This site on a DUF4920 domain-containing protein from Bacteroidota poses a mixed chemical problem. Aromatic and sulfur-containing side chains lie among acids and bases, spread over strands, loops and a helix, so a binder must cover greasy surface while accommodating both kinds of charge.

The target sequence is: MKKIGSIALLALFFASCASTDQMGGSGSEDLGKSYGPIKVDPSKAISVESMLKKYEGKSGEMEVTFEGNLSEVCSKAGCWVNVDKGNGETFMVRFKDHFTIPPDTKVNTGAYLHGVLFRDTISVEMLRHFAEDAGKSPAEIEKITEPKYELGFTADGITLKK

The starting design, a 73-residue minibinder, is: MIYEAMEKLYDIYFEYKDTFDVEKMRRELRKLLKKYKDSPWFSEREIRELVELYRRLIKKGRRRKRRHLRAQQ

Structure prediction before any mutation:
Amino acid sequence: MKKIGSIALLALFFASCASTDQMGGSGSEDLGKSYGPIKVDPSKAISVESMLKKYEGKSGEMEVTFEGNLSEVCSKAGCWVNVDKGNGETFMVRFKDHFTIPPDTKVNTGAYLHGVLFRDTISVEMLRHFAEDAGKSPAEIEKITEPKYELGFTADGITLKK
Amino acid sequence: MIYEAMEKLYDIYFEYKDTFDVEKMRRELRKLLKKYKDSPWFSEREIRELVELYRRLIKKGRRRKRRHLRAQQ
């Protein structure tokens, strides 16, 4: 409702086709199975590429709905996923209030996600610890003088595509 | 990192969930959580997330115990 855009004509075309997704027996669902406290609105989803371009040069949290592919799913409990950036790299998604998805969700499943994109800081101390654990020399470790920033996403809703 | 920490908390939950000894589960989860809170490995956001996971796992354990006890009566 608050996400009604002027370009929803194509989304309405897809959603309004004589589909029985919501009426398909006892297992009926909107677009696929949805998880989390917020039902994702697919018509608001932008690509991962567009999302990352919008966030470029920004700090803090950015609320966004996006469409992406799950490159990895926590097989133990379905408590986190990784999403493809489209360039061979990934970013991690964690779930607000620790809702989960099926841990046997297939890799490369498409999904719509709503939540906040942010950057976390990896401290110099932590980076040096990782280098030490990887067997780096004291000289190599001493070169680590600046923190590193990593993208993260906290989803409050995810809809799996089927 | 954070996903390994989350998985280790789940390991404890899965180890104890069918024992119904929620107090022992809570003690083990709390010990692990304290190690993470005392370390420099996690941001404040990440620590808050791990604390919330701890609370959720305890709630799950308590619900399982109550359901188990009802089924026996």

All structures and binding outcomes here are computed, not measured. Each round changes the parent sequence, meaning the best binder so far, and is compared with it.

## Round 1: Position 45

The arginine 45 to valine variant should bind less tightly than the parent sequence. In the binder's third helix, Arg45 forms salt bridges with the target's Glu61 and Asp120 and rests against its Phe118. Valine has neither the charge nor the reach, which probably explains why no reliable pose emerges.

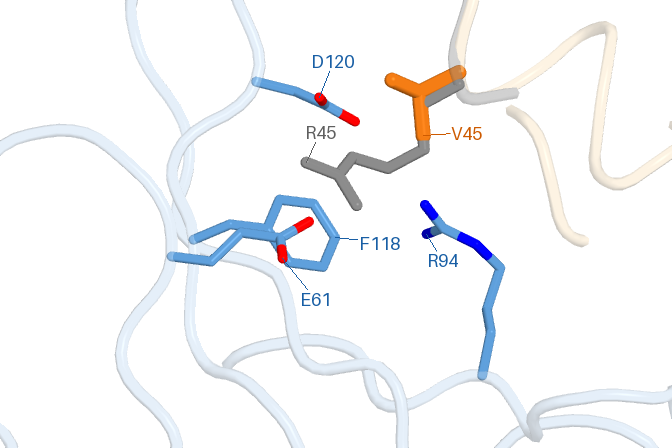
Arginine 45 to valine, overlaid on the parent pose near target Glu61, Phe118 and Asp120, with the old side chain gray, the new orange and target residues blue. These views use one predicted model apiece and draw its polar contacts as dashes; a bond that most other predictions lack is treated as absent in the text.

## Round 2: Position 3

With tyrosine 3 changed to proline, the interaction is predicted to be undermined. Tyr3, early in the binder's first helix, lies against the target's Trp80 and Met92. The variant's placement is uncertain, though losing a broad aromatic ring may be costly in this parent.

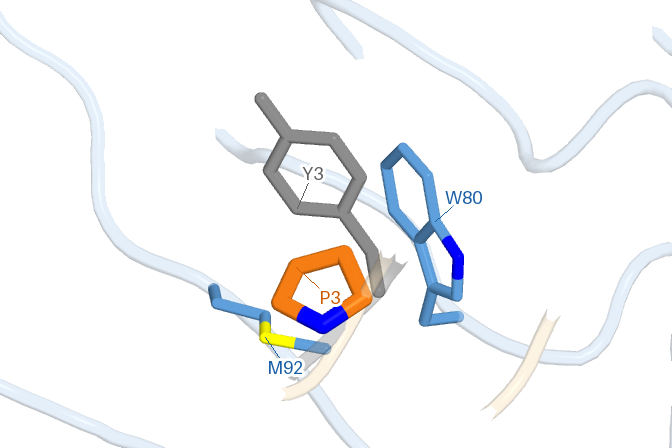
Tyrosine 3 to proline, beside target Trp80 and Met92.

## Round 3: Positions 3, 10 and 11

Introducing tyrosine 3 to phenylalanine, tyrosine 10 to isoleucine and aspartate 11 to glutamine lowers predicted affinity. Along the first helix, binder Tyr10 covers the target's Ala77 and Cys79, while binder Asp11 pairs with target Lys76. Glutamine cannot keep that salt bridge, but no single change can be blamed for the unresolved pose.

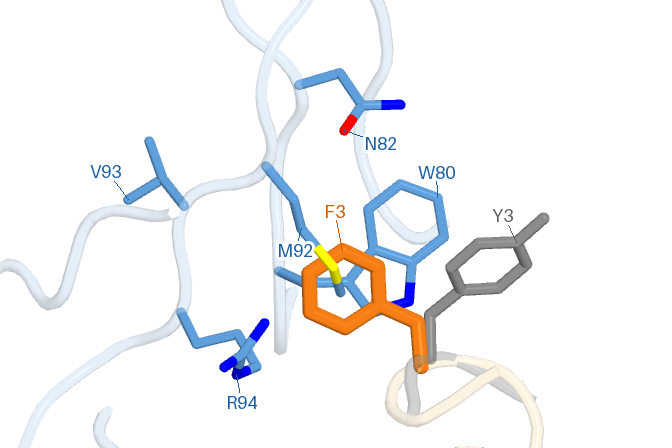
Tyrosine 3 to phenylalanine, overlaid on the parent pose near target Trp80, Met92 and Arg94.

## Round 4: Positions 14, 40 and 41

The variant with phenylalanine 14 to glutamate, proline 40 to glycine and tryptophan 41 to arginine should bind more weakly. Binder Phe14 touches target Lys76, and the binder's loop residues Pro40 and Trp41 meet target Glu125 and His129, respectively. Trading aromatic rings for charges may cost packing, although the model offers no dependable pose to check.

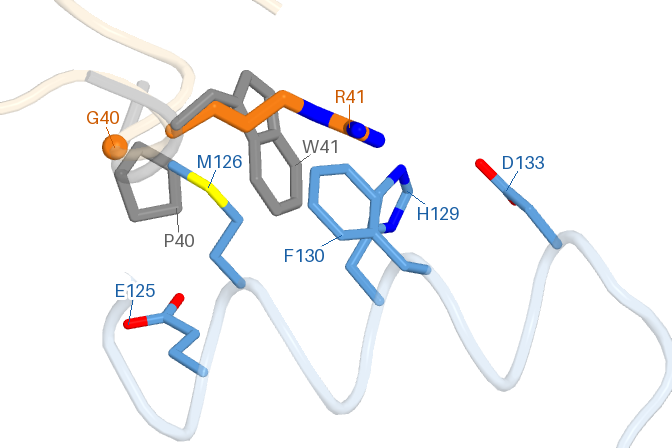
Tryptophan 41 to arginine and proline 40 to glycine, overlaid on the parent pose near target Glu125 and His129.

## Round 5: Position 6

Changing methionine 6 to alanine is expected to weaken the interaction. Met6 extends from the binder's first helix onto the target's Cys79 and Trp80. Alanine suits a helix but is probably too short to cover this nonpolar patch, and the variant is not placed with confidence.

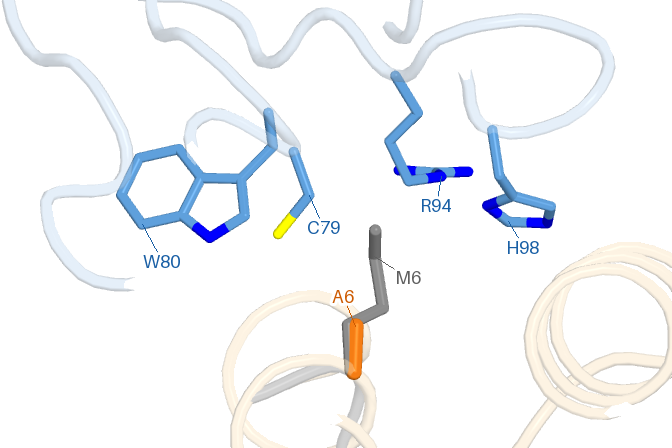
Methionine 6 to alanine, overlaid on the parent pose near target Cys79 and Trp80.

## Round 6: Position 49

Introducing glutamate 49 to histidine decreases computed affinity. Glu49, in the binder's third helix, forms a salt bridge with target Arg94 and a backbone hydrogen bond with target His98. Histidine offers arginine no negative charge, a plausible reason why no convincing pose is found.

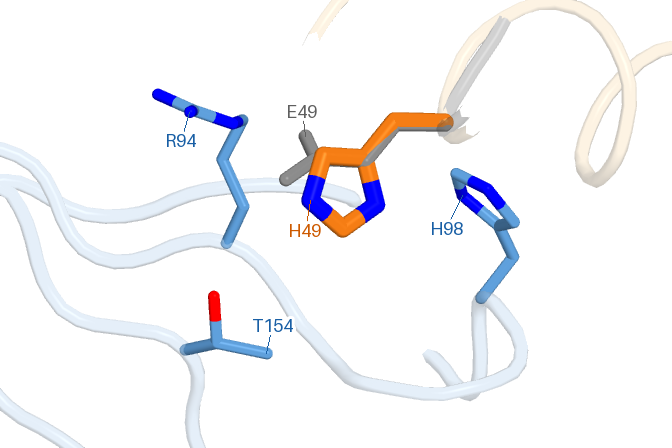
Glutamate 49 to histidine, overlaid on the parent pose near target Arg94 and His98.

## Round 7: Positions 7, 40 and 56

The variant with glutamate 7 to aspartate, proline 40 to valine and arginine 56 to lysine should bind less tightly. Binder Glu7 hydrogen-bonds to target Trp80, and binder Arg56 to the backbone of target His98. Their replacements keep the charges but shorten the reach, which may matter. With the loop also altered and the pose uncertain, the cause stays open.

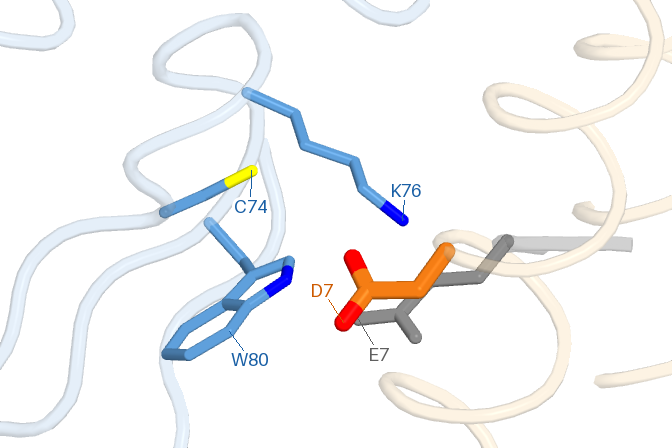
Glutamate 7 to aspartate, beside target Cys74, Lys76 and Trp80.

## Round 8: Position 45

With arginine 45 changed to glutamate, the modelled interaction suffers. No trustworthy pose results, but in the parent's arrangement the new acid would face the target's Glu61 and Asp120, turning attraction into repulsion. Together with the valine result, this suggests that the site favors a positive charge here.

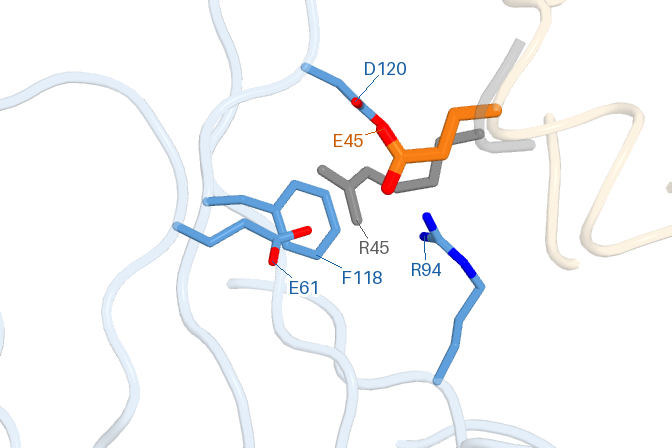
Arginine 45 to glutamate, overlaid on the parent pose near target Glu61 and Asp120.

## Round 9: Positions 10, 43 and 53

Introducing tyrosine 10 to tryptophan, serine 43 to lysine and leucine 53 to methionine reduces predicted affinity. Binder Tyr10 sits on target Ala77 and Cys79, binder Ser43 grazes target Asp120, and binder Leu53 leans on target His98. Larger or longer side chains may fit poorly, but without a settled pose that remains conjecture.

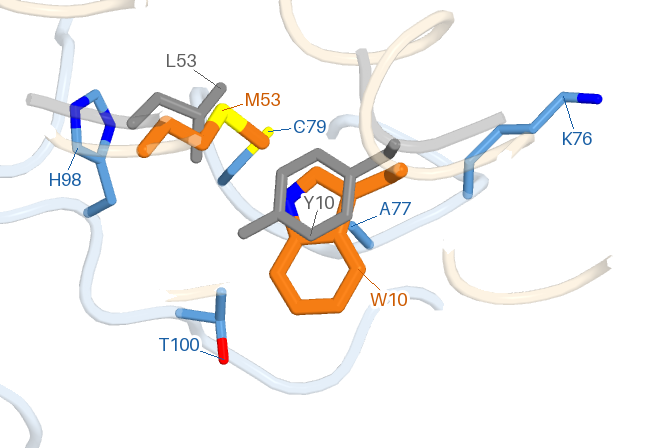
Tyrosine 10 to tryptophan and leucine 53 to methionine, beside target Ala77, Cys79 and His98.

## Round 10: Positions 11, 45 and 56

The variant with aspartate 11 to glycine, arginine 45 to lysine and arginine 56 to tryptophan should bind more weakly. Glycine gives up the pairing with target Lys76 and tends to loosen helices. Tryptophan lacks the guanidinium group that arginine offers the backbone of target His98. Any of the changes could underlie the doubtful pose.

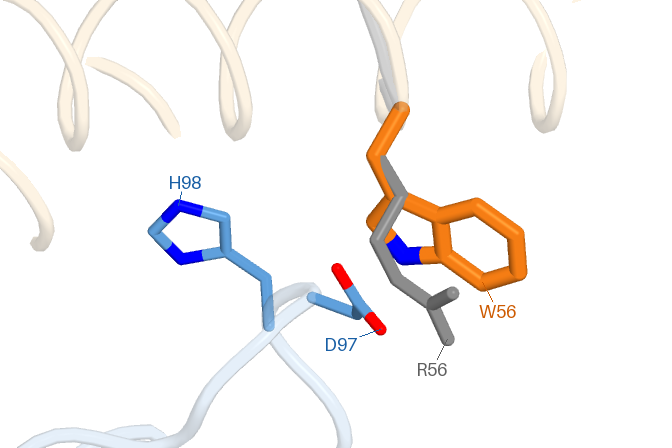
Arginine 56 to tryptophan, overlaid on the parent pose near target Asp97 and His98.

## Round 11: Positions 40, 41 and 52

With proline 40 to glycine, tryptophan 41 to arginine and glutamate 52 to aspartate, the interaction is predicted to be undermined. Binder Glu52 only brushes target His98. The loop changes repeat those of round 4, again removing the ring that meets target His129 and again giving no reliable pose. Their separate effects remain unknown.

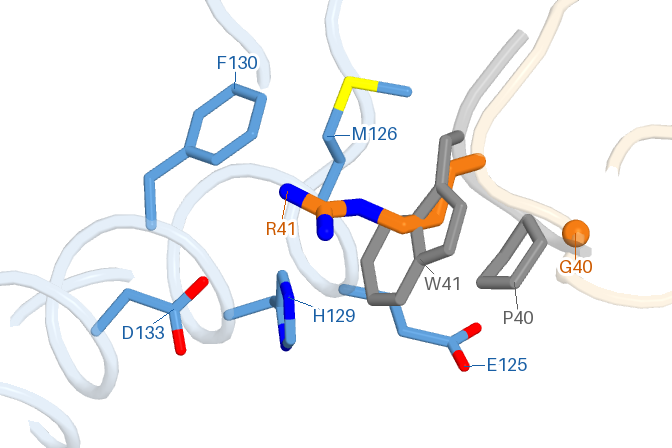
Tryptophan 41 to arginine and proline 40 to glycine, overlaid on the parent pose near target Glu125 and His129.

## Round 12: Positions 42, 53 and 56

Introducing phenylalanine 42 to tyrosine, leucine 53 to phenylalanine and arginine 56 to lysine lowers expected affinity. Binder Phe42 hardly reaches target Met126, whereas binder Leu53 and Arg56 both engage target His98. Reshaping both may spoil that fit, though the variant's position is too uncertain to tell.

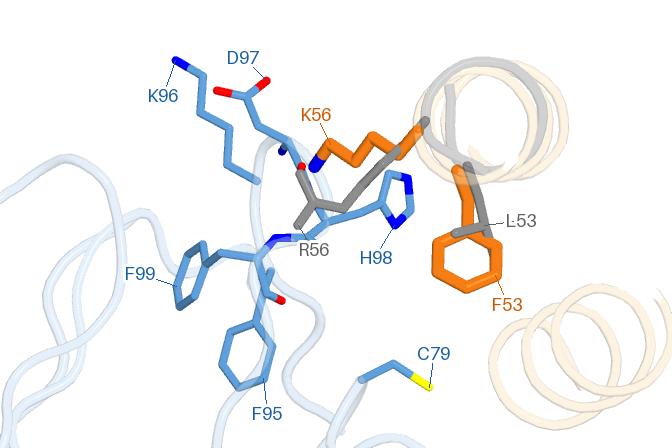
Leucine 53 to phenylalanine and arginine 56 to lysine, overlaid on the parent pose near target Asp97, His98 and Phe99.

## Round 13: Position 41

The tryptophan 41 to tyrosine variant should bind far more tightly. Binder Trp41 rests on target His129, but Tyr41 also reaches Phe130 and Asp133 on the same target helix and hydrogen-bonds to Asp133. A smaller ring tipped with a hydroxyl appears to suit this partly aromatic, partly acidic surface. Elsewhere, binder Tyr3 gains packing against target Arg94 and a hydrogen bond to the backbone of target Val81. This variant becomes the parent sequence.

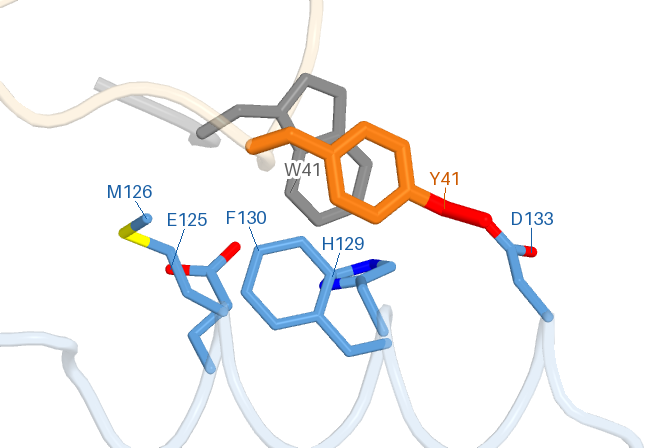
Tryptophan 41 to tyrosine, beside target His129, Phe130 and Asp133.

## Round 14: Positions 1, 40 and 45

With methionine 1 to threonine, proline 40 to valine and arginine 45 to histidine, the predicted interaction is severely undermined. Binder Met1 has no steady contact, and binder Pro40 now touches target His129. Short and mostly neutral, histidine is a poor partner for target Glu61 and Asp120, making it a likely but unproven reason why the pose is lost.

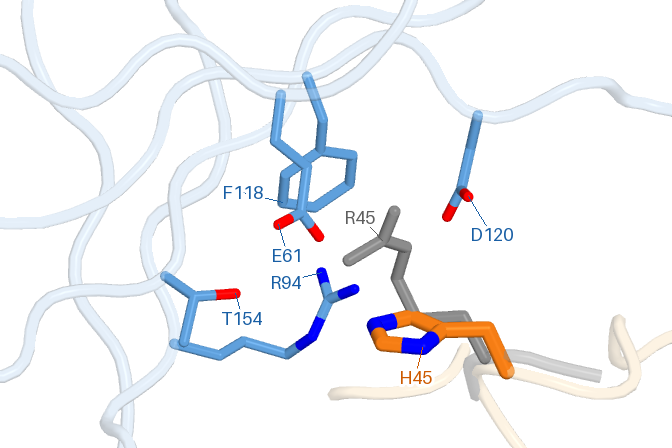
Arginine 45 to histidine, overlaid on the parent pose near target Glu61, Phe118 and Asp120.

## Round 15: Position 43

Introducing serine 43 to leucine sharply decreases predicted affinity and leaves no credible pose. This binder loop residue only skims the target's Asp120 and Met126, so lost contacts explain little. Perhaps leucine crowds the acid or distorts the loop that carries binder Tyr41.

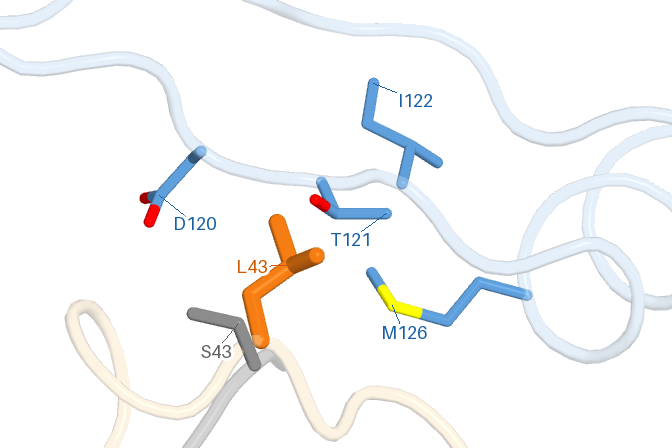
Serine 43 to leucine, overlaid on the parent pose near target Asp120 and Met126.

## Round 16: Positions 2, 40 and 45

The variant with isoleucine 2 to valine, proline 40 to glycine and arginine 45 to lysine should bind much less tightly. Valine offers less surface than binder Ile2 to target Met92 and Arg94. Lysine keeps its charge but may span target Glu61 and Asp120 less well than arginine does. The pose is unresolved, and these effects cannot be separated.

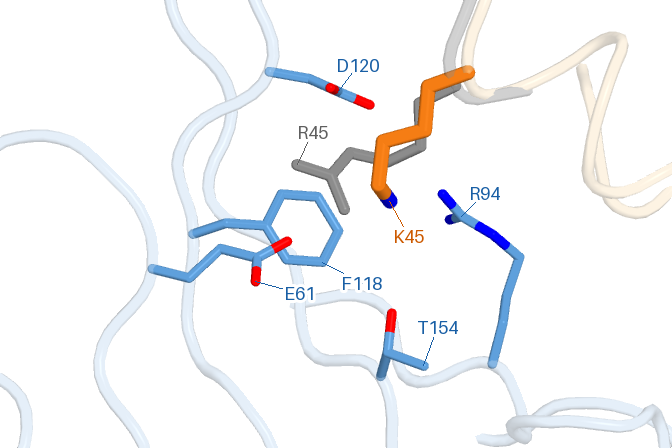
Arginine 45 to lysine, overlaid on the parent pose near target Glu61, Phe118 and Asp120.

## Round 17: Position 52

Changing glutamate 52 to aspartate is expected to weaken the interaction. Either residue makes only glancing contact with target His98, so the contacts do not explain the result. Aspartate's lower helix propensity may unsettle the binder's third helix.

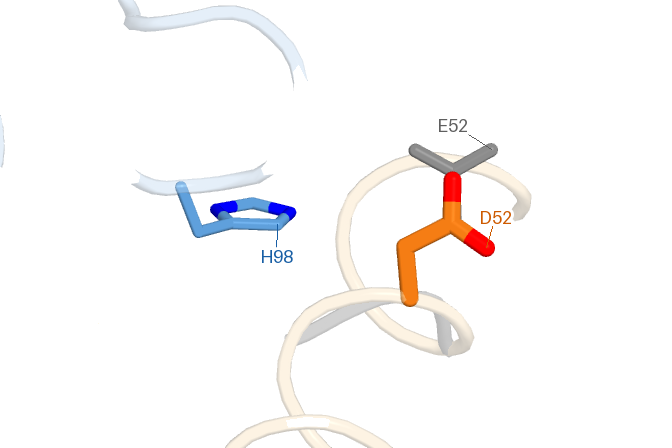
Glutamate 52 to aspartate, beside target His98.

## Round 18: Positions 2, 3 and 40

Introducing isoleucine 2 to phenylalanine, tyrosine 3 to proline and proline 40 to glycine increases predicted affinity, and all three are carried forward. Binder Phe2 sets a broader face against target Met92 and Arg94. Binder Pro3 keeps contact with target Trp80 and Met92 but gives up tyrosine's hydrogen bonds. Binder Gly40 touches the target helix only lightly, while binder Ser39 gains a backbone hydrogen bond with target His129, and binder Ser43 a hydrogen bond to target Asp120.

Proline 3 alone lowers predicted affinity in round 2, so context evidently matters. Phe2 may replace the lost aromatic surface, or Tyr41 may steady the complex enough to tolerate the loss. No single change can take the credit.

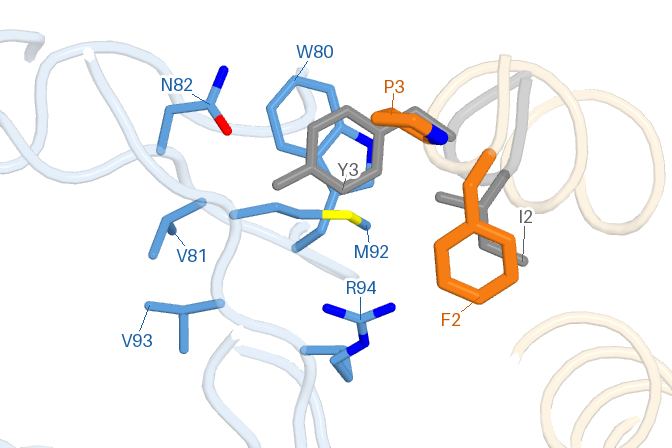
Tyrosine 3 to proline and isoleucine 2 to phenylalanine, beside target Trp80, Met92 and Arg94.

## What the target wants

The best design is: MFPEAMEKLYDIYFEYKDTFDVEKMRRELRKLLKKYKDSGYFSEREIRELVELYRRLIKKGRRRKRRHLRAQQ

It differs from the start by Phe2, Pro3, Gly40 and Tyr41, has a confidently modelled interface, and is predicted to bind far more tightly.

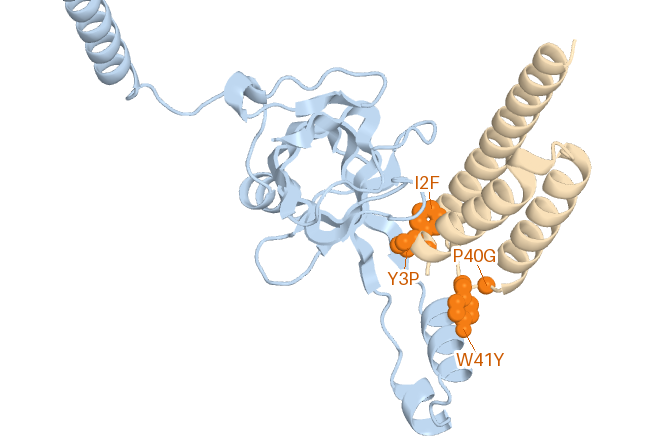
The final complex, with the target pale blue, the binder pale orange and side chains that differ from the start as orange spheres.

The predictions most clearly favor binder Tyr41, whose ring and hydroxyl match target His129, Phe130 and Asp133. They also favor complementary charges: binder Arg45 against target Glu61 and Asp120, and binder Glu49 against target Arg94. On the binder's first helix, they favor nonpolar cover for target Cys79, Trp80 and Met92, supplied by Met6 and by Phe2 with Pro3, a pair tested only alongside Gly40 and Tyr41.

Binder Glu7, Tyr10 and Asp11 hold the target loop around Lys76, and binder Leu53 and Arg56 hold target His98, although none is tested alone. The predictions argue against a short or acidic side chain at binder position 45, histidine at 49, alanine at 6 and aspartate at 52. At binder position 43 they favor small, polar serine over bulky leucine, even though that residue at first seems hardly to touch the target.